# Substitutions in a nanobody against a bacterial dehydratase

The target is bacterial 3-hydroxydecanoyl-[acyl-carrier-protein] dehydratase.

Target sequence: MKIKYEDFKKKTTFSKEEMVALTWGHLIKDPPPEGIPALPAPPLLMVDRVLSVEHTGSRGKIIAETDIHLDDWFFQCHFRHDPVKPGCLGVDAIWQLLGLYISLRGGVGSGRALGAKEVDFFGQIRPHNKVVRYEVSIRRYSHLEQQGVSMVLGDGSVFVDGEQVYQINQAKVGSFLNIRYDDYPLKSQHAIGGVMAVNRMEETI

Starting nanobody, numbered sequentially rather than by an antibody scheme: QVQLVESGGGLVQAGGSLRLSCAASGSIDSELYRGWYRQAPGKQRELVAAIFALGITKYADSVKGRFTLSRDNAKNTVYLQMNSLKPEDTAVYYCNVGLEDSYWGQGTQVTVSS

All structures and binding effects described here are computed predictions, not measurements.

## CDR2 beside the target's Arg112 and Leu114

The first trial puts isoleucine in place of the binder's Leu54, which rests against the target's Arg112 and Leu114. The substitution seems inconsequential for predicted binding, so the parent, meaning the best design so far, stays unchanged. Isoleucine reaches the same residues, suggesting that either branching pattern fits at this size.

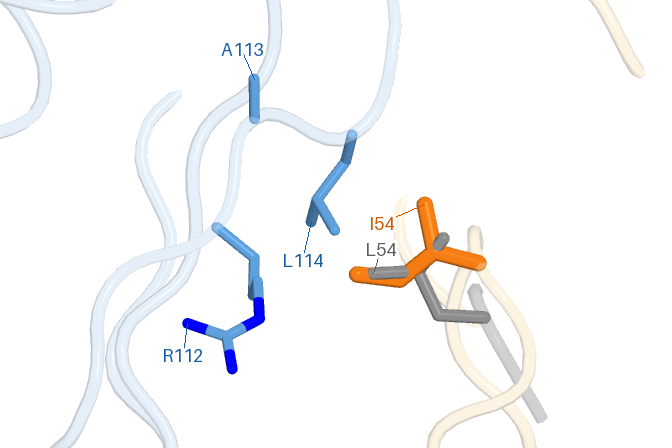
Isoleucine (orange) in place of Leu54 (gray), with target residues Arg112, Ala113 and Leu114 in blue. These views use one predicted model apiece and draw its polar contacts as dashes; the discussion ignores those that don't recur across predictions.

Next comes phenylalanine in place of the same Leu54. With it, the binder is predicted to underperform the parent. The variant cannot be placed reliably on the target, so a poor fit for the larger, rigid ring is only an inference.

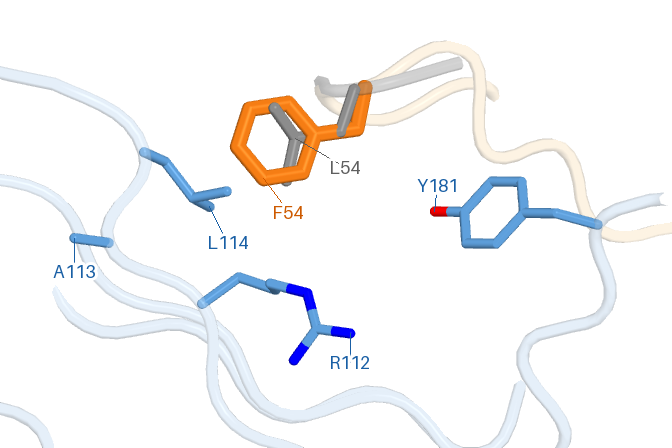
Phenylalanine in place of Leu54, with the target's Arg112, Leu114 and Tyr181.

Phenylalanine in place of Leu54 is then paired with arginine in place of Ser30, a CDR1 residue that grazes the target's Gln170 and Lys172. Predicted affinity decreases relative to the parent. No dependable pose emerges, and since phenylalanine is unfavorable alone, the arginine's effect is unclear.

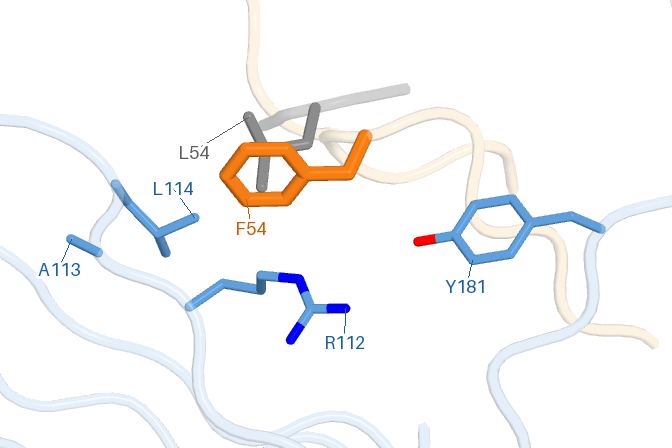
Phenylalanine in place of Leu54 in the paired variant, near the target's Arg112, Leu114 and Tyr181.

## CDR1 and CDR3 along the target's strands

This trial tests phenylalanine in place of the binder's Ser30, just within reach of the target's Gln170 and Lys172. It seems to make little difference to predicted binding, and serine stays. The ring lies against the target's Arg140, Leu153 and Lys172, so added contact alone does not guarantee a better design.

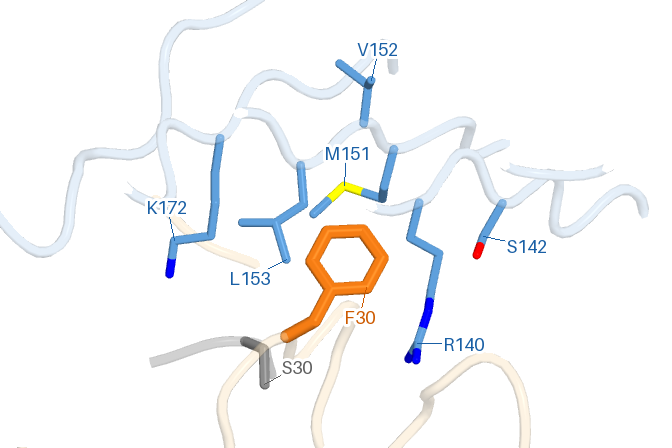
Phenylalanine in place of Ser30, with the old binder laid onto the new pose beside the target's Arg140, Leu153 and Lys172.

Tyrosine in place of Asp29 comes together with arginine in place of Glu100. In the parent, Asp29 touches the target's Lys117 and makes a backbone hydrogen bond to its Lys172. Glu100 forms a salt bridge with the target's Arg139, makes a backbone hydrogen bond to its Arg140 and touches its Leu153. With both substitutions, the binder is expected to fall short of the parent. Its pose is uncertain, but removing acids and adding a positive charge beside this basic surface probably spoils the charge match.

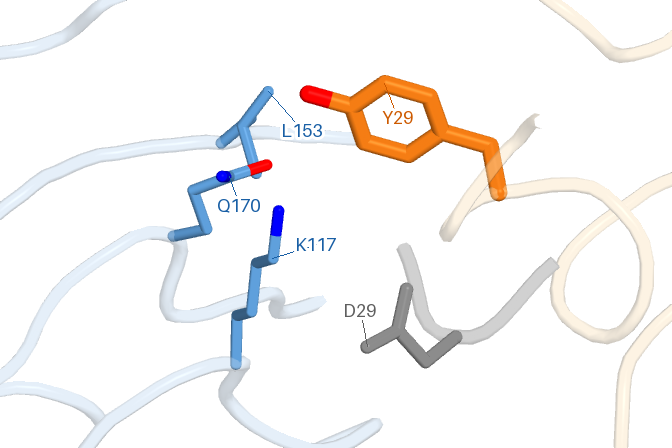
Tyrosine in place of Asp29, with the variant laid onto the parent's pose near the target's Lys117, Leu153 and Gln170.

Another trial combines methionine in place of Leu32 with tryptophan in place of Ser102. The CDR1 leucine sits against the target's Met151 and Lys172, while the CDR3 serine hardly reaches its Arg140. Predicted affinity increases, and this becomes the parent.

Methionine keeps the leucine's partners and adds the target's Val152, while tryptophan covers its Leu144 and Met151. The binder's Ser30 also gains a hydrogen bond to target Gln170, and the binder's Tyr33 now meets target Met151. Better burial of nonpolar surface may explain the gain, though neither substitution is tested alone.

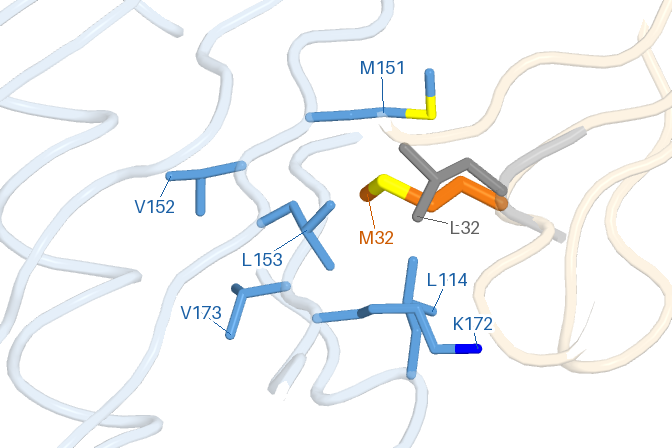
Methionine in place of Leu32, with the target's Met151, Val152, Leu153 and Lys172.

Now the binder takes leucine in place of Tyr33 and phenylalanine in place of Leu54. The tyrosine contacts the target's Leu144 and Met151, and the original leucine its Arg112 and Leu114. The pair seems strongly unfavorable to predicted binding and is dropped. There is no trustworthy pose to inspect. Phenylalanine is already suspect, and losing the tyrosine ring may add to the damage.

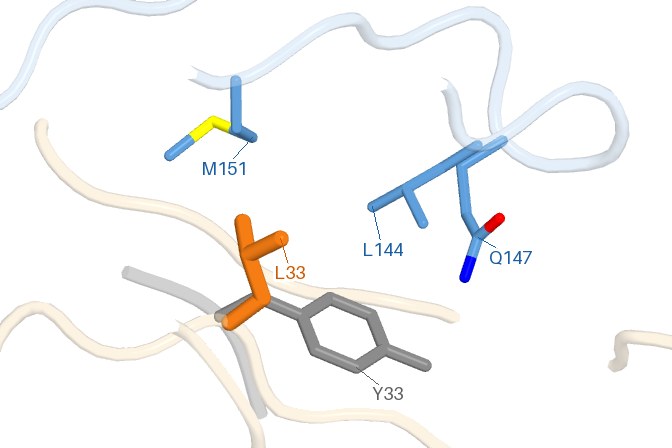
Leucine in place of Tyr33, with the target's Leu144, Gln147 and Met151.

The next substitution is aspartate in place of the binder's Trp102, which lies over the target's Leu144 and Met151. With aspartate there, the design is predicted to outbind the parent and replaces it. Asp102 forms a salt bridge with the target's Arg140, which also gains contact with the binder's Met32 and a hydrogen bond from its Tyr33. The binder's Ser30 reaches target Leu153.

In exchange, Tyr33 leaves target Met151, and the binder's Glu100 loses its backbone bond to target Arg140 and its contact with target Leu153. Pairing with the arginine is apparently worth more than the tryptophan's nonpolar cover. A residue that arrives in a favorable pair can still be improved upon.

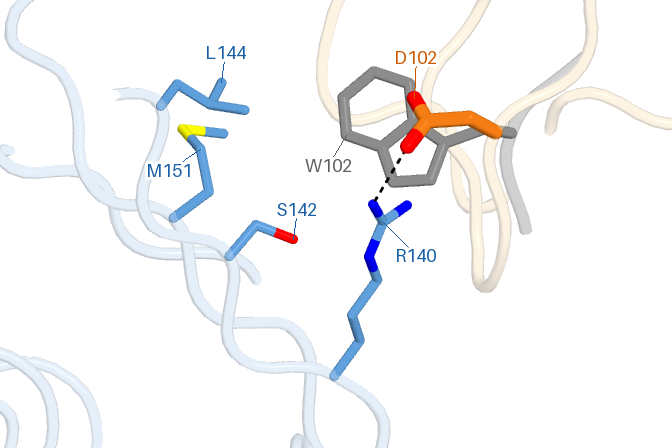
Aspartate in place of Trp102, with the target's Arg140, Ser142, Leu144 and Met151.

## CDR2 near the target's Gln147 and Leu114, with CDR3 at its Arg140

Serine in place of Ala50 adds a hydroxyl where the binder only brushes the target's Gln147. Computed affinity rises relative to the parent, and serine is carried forward. It hydrogen-bonds to that glutamine, probably supplying a polar partner for the amide with little added bulk.

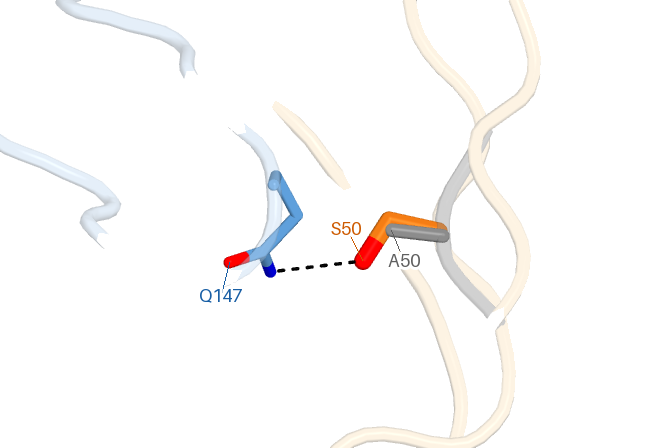
Serine in place of Ala50, beside the target's Gln147.

Proline in place of Ala53 is tried with glutamate in place of Asp101. The alanine touches the target's Leu114, and the aspartate has only marginal contact with its Arg140. Together they seem favorable to predicted binding, and both enter the parent. Proline keeps the alanine's contact, while Glu101 makes a backbone hydrogen bond to target Arg140. Proline may stiffen CDR2, or glutamate may help CDR3 settle, but the trial cannot separate these effects.

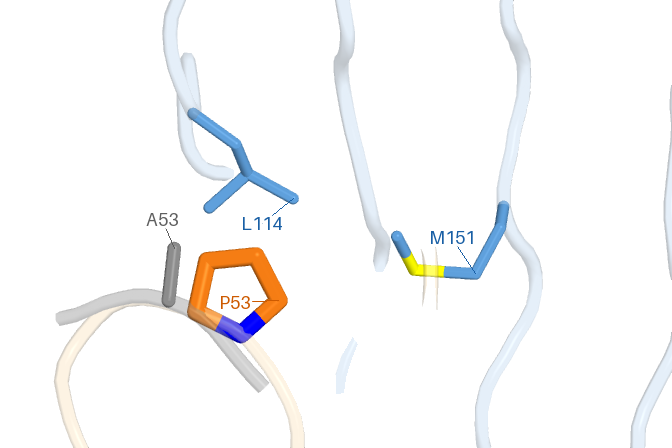
Proline in place of Ala53, with the target's Leu114 and Met151.

Valine in place of Phe52 is combined with isoleucine in place of Leu99. The binder's phenylalanine nestles among the target's Leu144, Gln147, Val149, Met151 and Phe176, and the leucine makes a backbone hydrogen bond to target Arg140. With both changes, the binder is predicted to fall far behind the parent. Its placement is unresolved, so either lost ring contacts or a disturbed CDR3 backbone could be responsible.

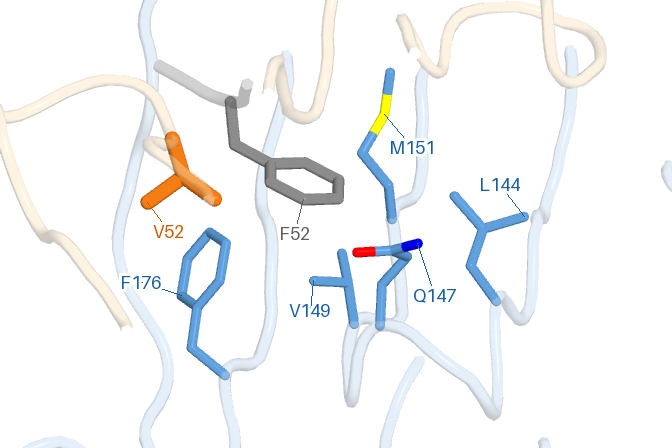
Valine in place of Phe52 in the paired variant, with the target's Leu144, Val149, Met151 and Phe176.

Valine in place of Phe52 is then tested alone at that same patch. Predicted affinity drops sharply relative to the parent, again without a reliable pose. This substitution is therefore enough for a large loss, probably because valine is too small to span the surface the ring covers.

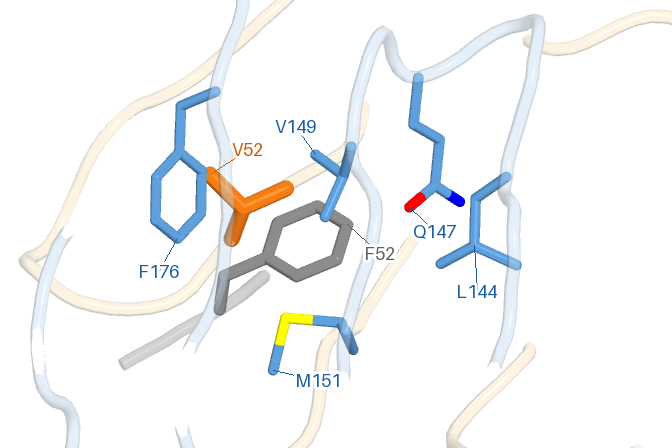
Valine alone in place of Phe52, with the target's Leu144, Gln147, Val149, Met151 and Phe176.

## The loops across the target's basic and nonpolar patches

Tryptophan in place of Glu100 changes the CDR3 residue that lies against the target's Arg139 and forms a salt bridge with it. This seems unfavorable to predicted binding, so glutamate stays. Tryptophan contacts the target's Arg139 and Leu153, while the binder's Met32 loses its own contact with that leucine. The new packing apparently cannot make up for the lost charge pair.

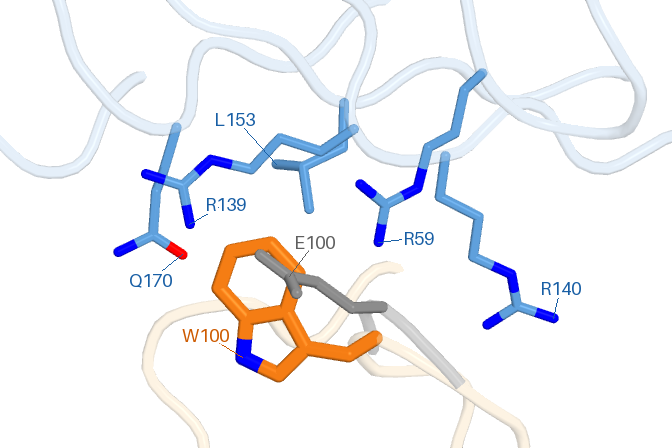
Tryptophan in place of Glu100, with the target's Arg139, Arg140 and Leu153.

Arginine in place of Tyr33 comes with valine in place of Pro53. The tyrosine hydrogen-bonds to the target's Arg140 and leans on its Leu144, and the proline meets its Leu114. With these substitutions, the binder is expected to underperform the parent by a wide margin. No convincing pose results. Repulsion from target Arg140 is plausible, though losing the ring or the proline could also matter.

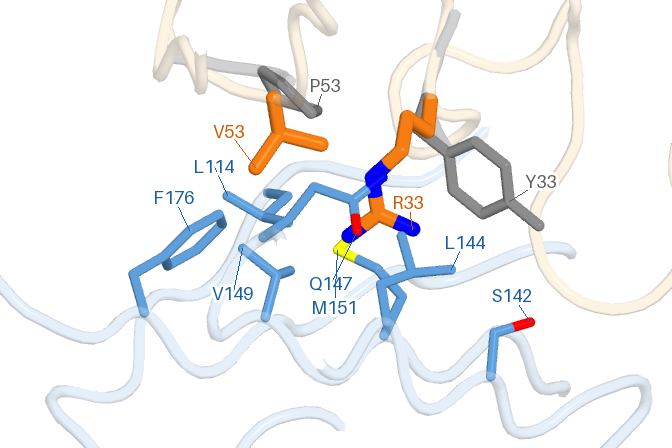
Arginine in place of Tyr33 and valine in place of Pro53, laid onto the parent's pose near the target's Leu114, Leu144 and Met151.

Lysine in place of Phe52 changes the binder residue surrounded by the target's Leu144, Gln147, Val149, Met151 and Phe176. Modelled affinity falls far below the parent's. The binding geometry is uncertain, but lysine, like valine, lacks the broad ring, and burying its charge would probably cost more still.

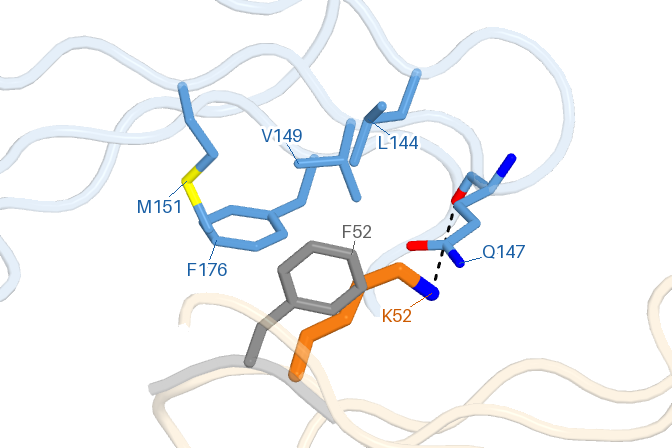
Lysine in place of Phe52, with the target's Leu144, Gln147, Val149, Met151 and Phe176.

Tyrosine in place of Leu54 is paired with proline in place of Glu101. The leucine touches the target's Arg112 and Leu114, and the glutamate's backbone bonds to its Arg140. The combination seems unfavorable to predicted binding and is not kept.

Tyrosine retains the leucine's contacts and hydrogen-bonds to the backbone of target Ala113, but proline scarcely reaches target Arg140. The binder's Met32 and Phe52 also lose contact with the target's Leu153 and Met151, respectively. Proline may distort CDR3, or the larger ring may shift the binder.

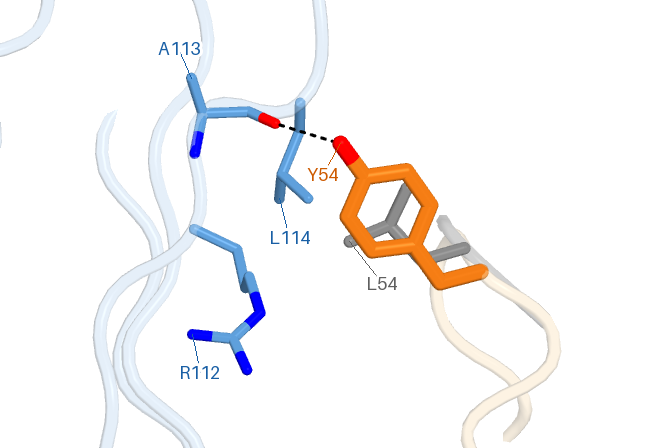
Tyrosine in place of Leu54, with the target's Arg112, Ala113 and Leu114.

## The interface as a whole

The best design has methionine in place of Leu32, serine in place of Ala50, proline in place of Ala53, glutamate in place of Asp101 and aspartate in place of Ser102. It is predicted to bind far better than the starting nanobody, with a confidently modelled interface.

Final sequence: QVQLVESGGGLVQAGGSLRLSCAASGSIDSEMYRGWYRQAPGKQRELVASIFPLGITKYADSVKGRFTLSRDNAKNTVYLQMNSLKPEDTAVYYCNVGLEEDYWGQGTQVTVSS

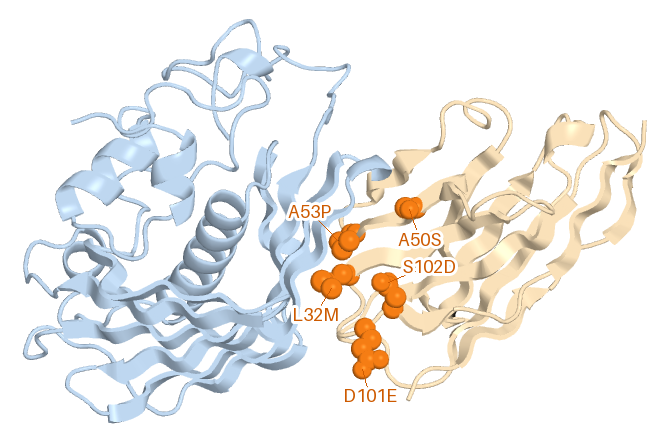
The final complex, with the target pale blue, the binder pale orange and side chains that differ from the start as orange spheres.

The predictions favor a nonpolar center with polar partners around it. On the binder, that means phenylalanine at 52 over the target's Leu144, Val149, Met151 and Phe176, a medium aliphatic residue at 54, and a small hydroxyl at 50 for target Gln147. Acids at binder positions 100 and 102 pair with the target's Arg139 and Arg140. The binder's Met32, Tyr33, Pro53 and Glu101 also belong to the favored design, though their support comes only from paired substitutions.

The predictions argue against a small or charged replacement for the binder's Phe52, an aromatic ring at its position 54, and trading its CDR3 salt bridges for bulk.